Minibinder design against an S4 domain protein

The target was an S4 domain protein from Actinomycetes.

Target sequence: MTSLPSAPASVRIDAWLWAIRAYKTRSAATAACRAGHVRLNGSPAKASATLVNGDSVTVRMPGYERILKVRRLINKRVGAEAASHCFTDHTPPRPVAPALGLPQRDRGAGRPTKKDRREMERLRGSA

Starting binder sequence: SLRRARRLLIRLMEEFDEVTDIAVEELEKQGLEELSNRVNDEGNRIRDAMDAFLDAIEEAIAAQ

In silico complex, binder last:
């Protein structure tokens, strides 16, 4: 199963995103950060931003944003199963349009659904 | 020009990423996990330095 490398003391967000397979290549991850498609703890992230466990990384995907809570720092690309152990996917469920009486309104009505935030598509480390 | 230097550096970084990916993959195919980890680590160090160099070039361009 998992042969995860030793956890580095720090890792750049672009390297981590590539290592967990959020991007196909290291250069694609760097480009996504430079293009403003990646946020760290709510703020646009430079590719060089360093992560700690517990950080929240948001990646613009086609049609939604992924919210990944960092569980393990890695800087070597691993298989999808091993990658899934390095983060928790906190992407909010899509709100059901307000069906009257449903208590699922924690932020669905305020969700910023700019479709272009969903352009980063190649990322599916969902498992 | 500095803009040309930036473009060339980005291309070099893409090629370097390819070299690292190929080397790590081949070592893993051969069961040489420790060597694969070492190549990956050195690749990350070099790539980080190239990113820092790119940042410096972009700062120089912005200062023009």
């Amino acid at each position: 199963m998992t042969s995860l490398p030793s956890a580095p003391a720090s890792v750049r967000i672009d390297a981590w995103l590539w290592a967990i397979r959020a991007y196909k290549t290291r250069s694609a991850a760097t480009a996504a950060c430079r293009a403003g498609h990646v946020r760290l703890n709510g703020s646009p992230a430079k590719a060089s931003a360093t992560l700690v466990n517990g950080d929240s990384v948001t990646v613009r995907m086609p049609g939604y944003e992924r919210i990944l809570k960092v569980r393990r720092l890695i800087n070597k690309r691993v298989g999808a199963e091993a990658a899934s152990h390095c983060f928790t996917d906190h992407t909010p469920p899509r709100p059901v349009a307000p069906a009257l009486g449903l208590p699922q309104r924690d932020r669905g009505a305020g969700r910023p659904t700019k479709k272009d935030r969903r352009e980063m598509e190649r990322l599916r480390g969902s498992a | 020009s500095l803009r040309r230097a930036r473009r060339l550096l980005i291309r070099l970084m893409e090629e370097f990423d390819e070299v690292t990916d190929i080397a790590v993959e081949e070592l893993e195919k051969q069961g040489l996990e420790e060597l694969s980890n070492r190549v990956n680590d050195e690749g990350n160090r070099i790539r980080d330095a190239m990113d820092a160099f790119l940042d410096a070039i972009e700062e120089a361009i912005a200062a023009q």

All structures and binding effects here were computed rather than measured, and may be mistaken.

The first variant combined D21E and R47F, and predicted binding was greatly improved. On the binder's second helix, R47 had hydrogen-bonded to target T30 but held its positive charge close to target R26. F47 instead lay against target R26, S27 and T30, plausibly keeping the packing while relieving the repulsion. On the first helix, D21 had only grazed target W18, and E21 made no lasting contact, so F47 seemed the likelier contributor. Binder D51 also traded a salt bridge with target R26 for one with R34. Both substitutions were carried forward as the baseline.

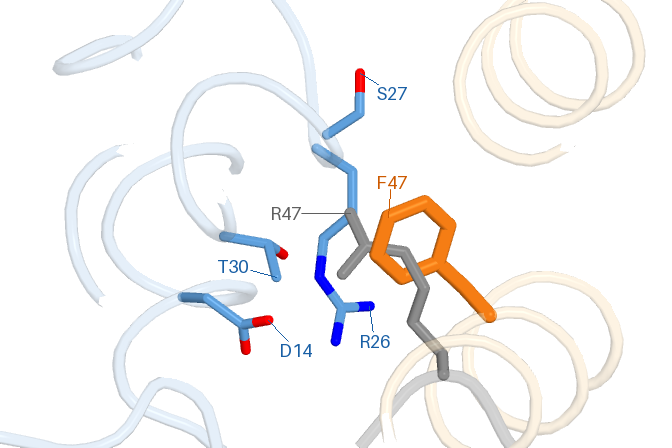
R47F beside target R26, S27 and T30, with the old side chain in gray, the new one in orange and target residues in blue. Dashes in these pictures mark polar contacts in a single prediction; the description keeps to bonds found in a majority of the models.

D17L with D48P was predicted to be strongly deleterious. Binder D17, on the first helix, had hydrogen-bonded to the side chain and backbone of target S27, while D48, on the second, had formed salt bridges with target R12 and R26. The variant could not be placed reliably on the target. Neither new residue could supply those polar interactions, and proline may also have disrupted the helix.

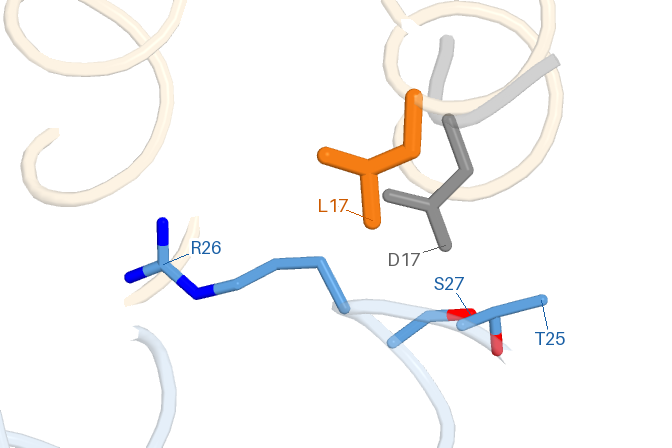
D17L overlaid on the baseline pose, near target T25, R26 and S27.

Pairing N37Q with D55W on the second helix sharply reduced predicted binding. In the baseline, binder N37 hydrogen-bonded to target K76 and binder D55 formed a salt bridge with target R34. No dependable bound arrangement emerged, leaving the new contacts unknown. Exchanging an acid for a bulky indole was the more drastic change, but either substitution could have been responsible.

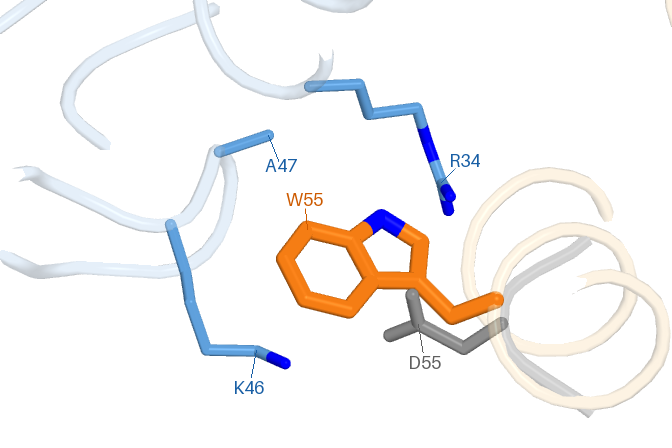
D55W superimposed on the baseline pose, with target R34, K46 and A47.

The variant carrying N44V and D48K came out far behind in the prediction. Binder N44, midway along the second helix, had hydrogen-bonded to target R26 and the backbone of target N75, which a valine side chain cannot do. K48 put a positive charge where an acid had paired with target R12 and R26. Lost hydrogen bonds and repulsion were reasonable explanations, although the modelled complex was too uncertain to confirm either.

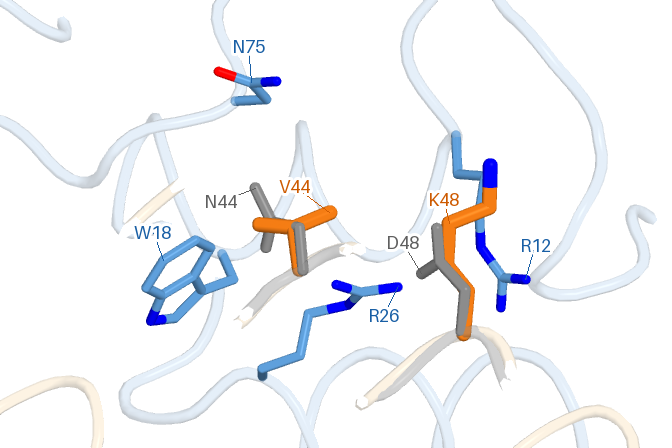
D48K and N44V laid onto the baseline pose, among target R12, W18, R26 and N75.

With F47W and L54M, predicted binding was reduced. Binder W47 kept the packing against target R26, S27 and T30 and added a hydrogen bond to T30, while M54 rested on target R34 as leucine had. Elsewhere, binder D17 lost a hydrogen bond to target S27. The larger ring may have disturbed that neighboring contact, but the contacts offered no clear explanation.

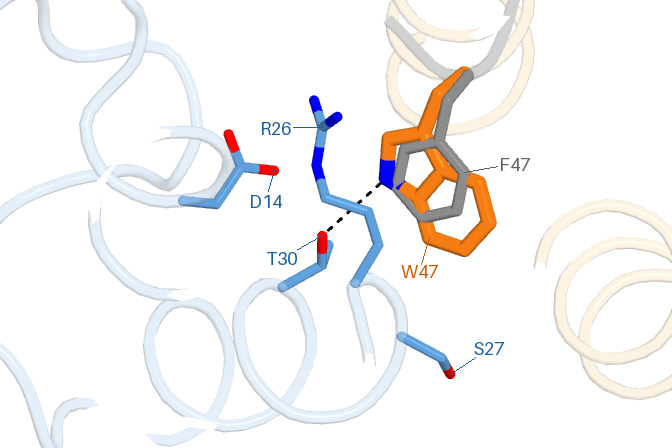
F47W next to target R26, S27 and T30.

N37D together with D55R was strongly deleterious in the prediction. Binder position 37 exchanged its hydrogen bond to target K76 for a salt bridge, a chemically reasonable match. At position 55, however, the salt bridge to target R34 gave way to two arginines close together. Binder E58 picked up a bridge to R34, and binder F47 lost its packing against target T30. Repulsion at R34 seemed the most likely cause of the decline.

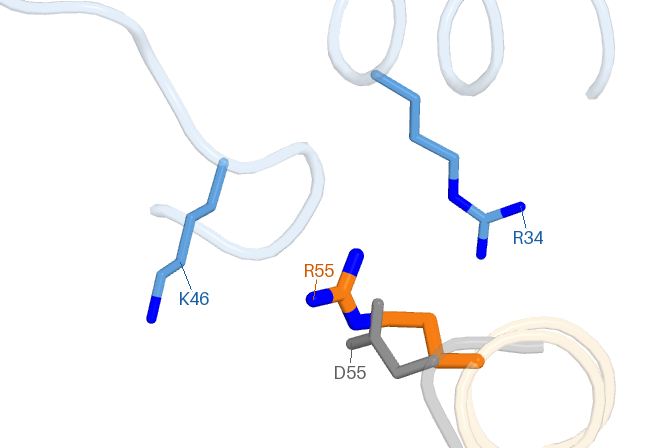
D55R with target R34 and K46.

Next came E28N and F47R, which left predicted binding much reduced. On the first helix, E28 had formed a salt bridge with target K76, though it also lay near the like charge of target E119; N28 hardly reached K76. Restoring R47 brought back both its hydrogen bond to target T30 and its charge beside target R26, and binder N44 lost its hydrogen bond to R26. This agreed with a preference for phenylalanine at 47, although the missing bridge at 28 could also have mattered.

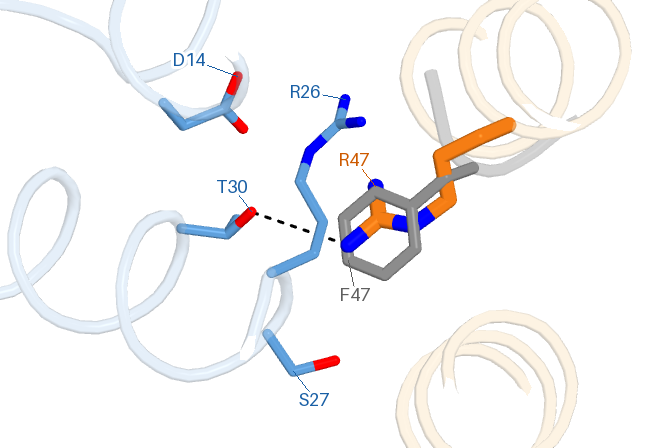
F47R alongside target R26, S27 and T30.

Two serine substitutions, D17S and D55S, were together predicted to be neutral. Binder S17 gave up the hydrogen bonds to target S27 and only brushed target T25, R26 and S27. S55 held target R34 through a hydrogen bond in place of the salt bridge. Meanwhile binder E14 settled against S27 and binder E58 bridged to R34, possibly making up for the losses. Neither aspartate appeared indispensable in this setting, but the baseline kept both.

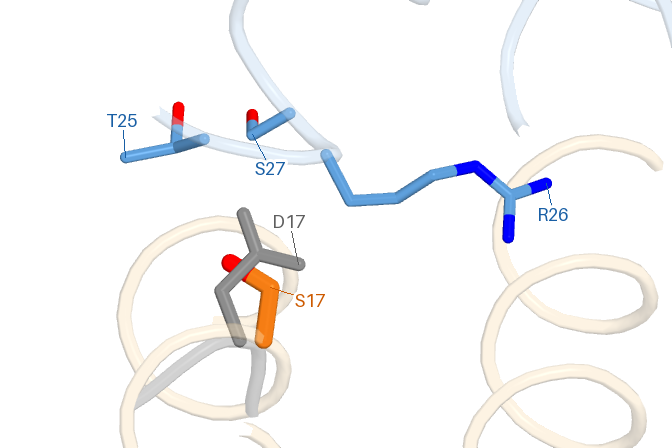
D17S near target T25, R26 and S27.

D17A combined with N40E fell far behind the baseline in the prediction. Binder A17 lost the hydrogen bonds to target S27. On the second helix, N40 had hydrogen-bonded to the backbone of target N75 and packed against K76; E40 lay against target W18 and K76 without that bond. The binder shifted, and its E28, S36 and N37 lost their polar contacts with K76 while its D41 gained a salt bridge there. Because glutamate cannot donate a hydrogen bond as an amide does, the change may have removed an anchor that held the helix in position.

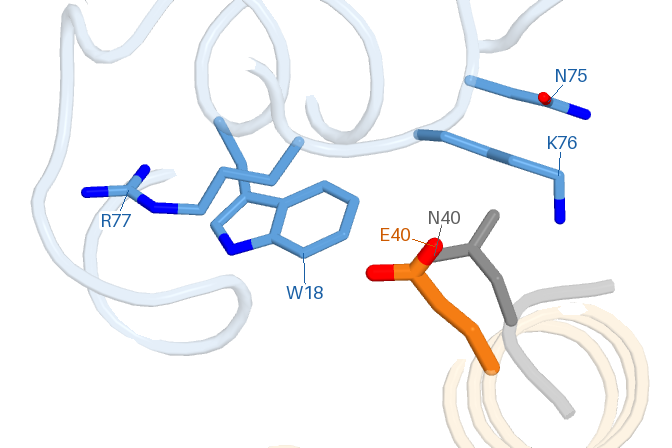
N40E among target W18, N75, K76 and R77.

The combination of D17E and D48W was predicted to be deleterious. The longer binder E17 kept hydrogen bonds to target S27 and gained a salt bridge with target R26, as did binder E21. W48 spread across target R12, D14, A15 and R26 and hydrogen-bonded to D14 and T30. In exchange, the bridges from position 48 to R12 and R26 disappeared, binder D51 lost its bridge to R12, and binder F47 came away from T30. The added contacts apparently did not repay the lost charge pairing around R12.

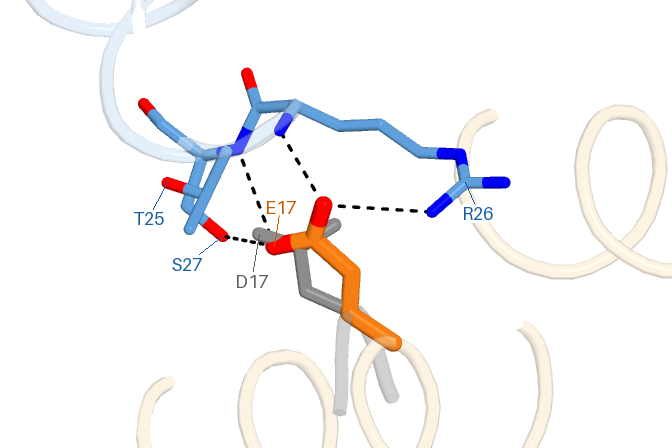
D17E beside target T25, R26 and S27.

Predicted binding was essentially unchanged by E14K with N37D, and neither was kept. Binder position 14, on the first helix, only skimmed target S27 with either charge. D37 again turned the hydrogen bond to target K76 into a salt bridge, with no evident benefit. Its tolerance here suggested that D55R had been the damaging half of the earlier pair.

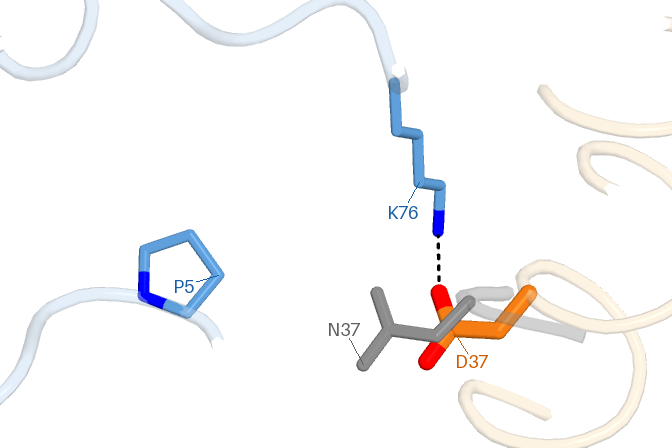
N37D with target P5 and K76.

Introducing D41H and D51K on the second helix greatly reduced predicted binding. Binder D41 had made only glancing contact with target N75. D51, despite lying near acidic target D14, had bridged target R12 and R34 and also made a backbone hydrogen bond with R34. The variant had no reliable placement, but a lysine between those arginines would be expected to repel both, making D51K the stronger suspect.

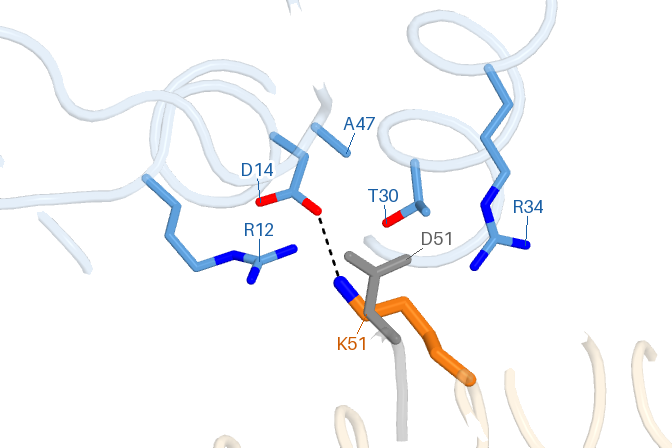
D51K overlaid on the baseline pose, with target R12, D14, T30 and R34.

N40W plus N44S was also predicted to be highly deleterious. Both binder asparagines had hydrogen-bonded to the backbone of target N75, with N40 also lying against target K76 and N44 bonding to target R26. The new complex was too uncertain for its contacts to be read. Tryptophan may have been too large for the site, and serine too short to span the same partners.

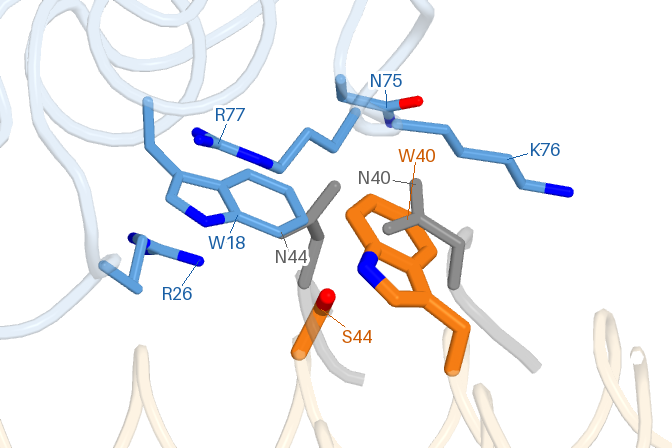
N40W and N44S placed on the baseline pose, near target W18, R26, N75 and K76.

The variant with V24Q and G43F came out ahead in the prediction. Binder position 24, on the first helix, made only marginal contact with target K76 before and after. G43, on the second, had no persistent contact, whereas F43 packed against target W18 and R26, although binder D17 no longer packed against R26. The ring probably filled unused space, and replacing glycine may also have steadied the helix. The substitutions were not tested separately, and both entered the new baseline.

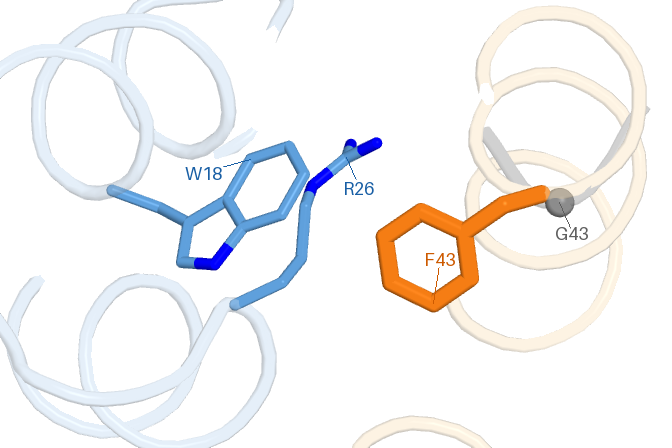
G43F next to target W18 and R26.

Against this baseline, D17S with F47Y reduced predicted binding. Binder D17 had packed against and hydrogen-bonded to target T25 and S27, while S17 retained only a bond to the S27 backbone. Y47 preserved the ring's packing against target R26, S27 and T30 and added a hydrogen bond to T30. The thinner contacts at 17 may have been the cost. Since D17S had been tolerated alongside D55S in the previous baseline, any such cost would have depended on context.

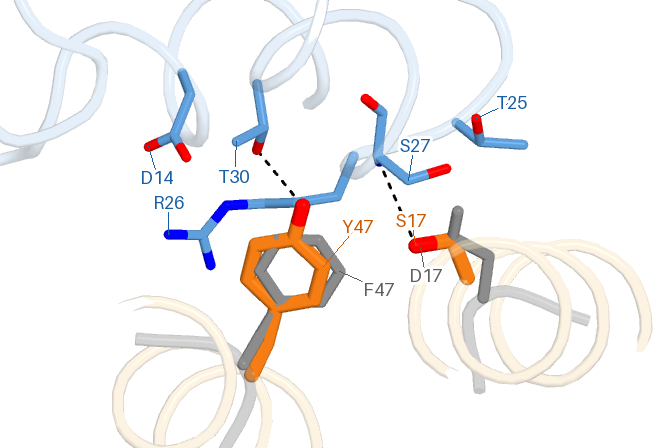
F47Y and D17S with target T25, R26, S27 and T30.

S36I and F43V together came out behind in the prediction. Binder I36, on the second helix, lost serine's hydrogen bond to target K76, and the salt bridge from binder E28 to K76 went too. V43 scarcely reached target W18, where phenylalanine had covered both W18 and R26. New contacts elsewhere, including binder M13 against target T30, did not make up the difference. Either the looser hold on K76 or the smaller side chain at 43 could have explained the result.

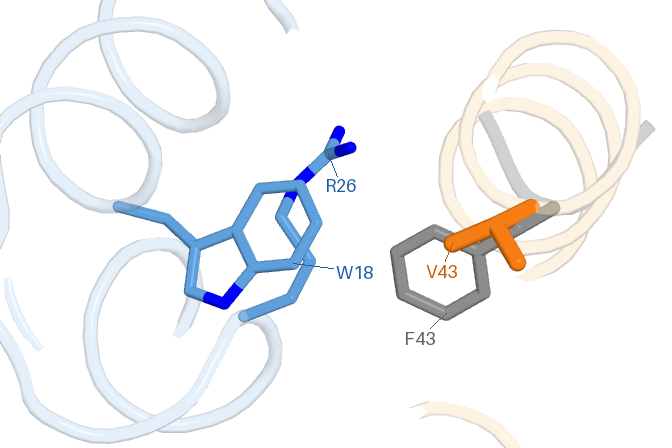
F43V near target W18 and R26.

N37D paired with F47Y was predicted to be neutral, and the baseline stood. Binder D37 replaced the hydrogen bond to target K76 with a salt bridge, and Y47 added a hydrogen bond to target T30 while packing as phenylalanine had. Tyrosine thus appeared acceptable at 47, which pointed toward D17S as the liability in their earlier pairing, without proving it.

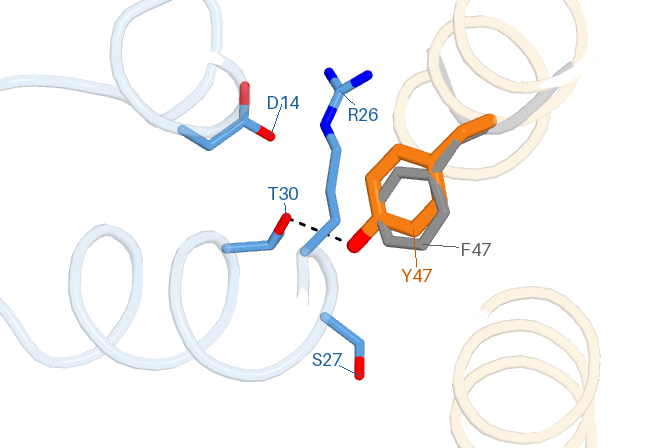
F47Y beside target R26, S27 and T30.

The best design overall carried D21E, V24Q, G43F and R47F. Its interface was modelled with confidence, and its predicted binding was greatly improved over the start.

Final binder sequence: SLRRARRLLIRLMEEFDEVTEIAQEELEKQGLEELSNRVNDEFNRIFDAMDAFLDAIEEAIAAQ

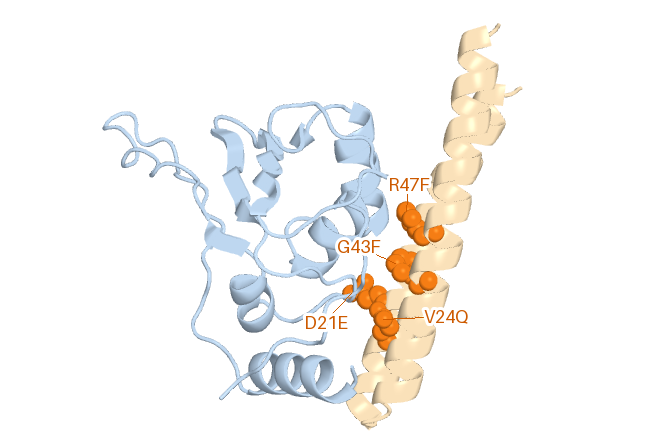
The whole final complex, with the target in pale blue, the binder in pale orange and side chains that differ from the start as orange spheres.

The predictions favored a binder whose second helix combined aromatic packing with acidic and amide side chains. At binder position 43 they favored phenylalanine against target W18 and R26, and at 47 phenylalanine against target R26, S27 and T30, with tyrosine apparently tolerated. They favored keeping aspartates at 48 and 51 for target R12, R26 and R34, and asparagines at 40 and 44 for the backbone of target N75. Around this core, binder E28, S36 and either asparagine or aspartate at 37 held target K76. Aspartate was the safest choice at 17, facing target T25 and S27, while 55 accepted aspartate or serine beside target R34.

The predictions argued against positive charge at binder positions 47, 48, 51 and 55, proline within the second helix, and loss of the polar contacts to target N75 and K76. Every variant with tryptophan at 40, 47, 48 or 55 also fell behind. Because substitutions came in pairs, these preferences at single positions remained inferences. Extra hydrogen bonds and salt bridges did not reliably help, and the predicted gains came when phenylalanine was placed beside target R26 with the surrounding polar contacts largely preserved.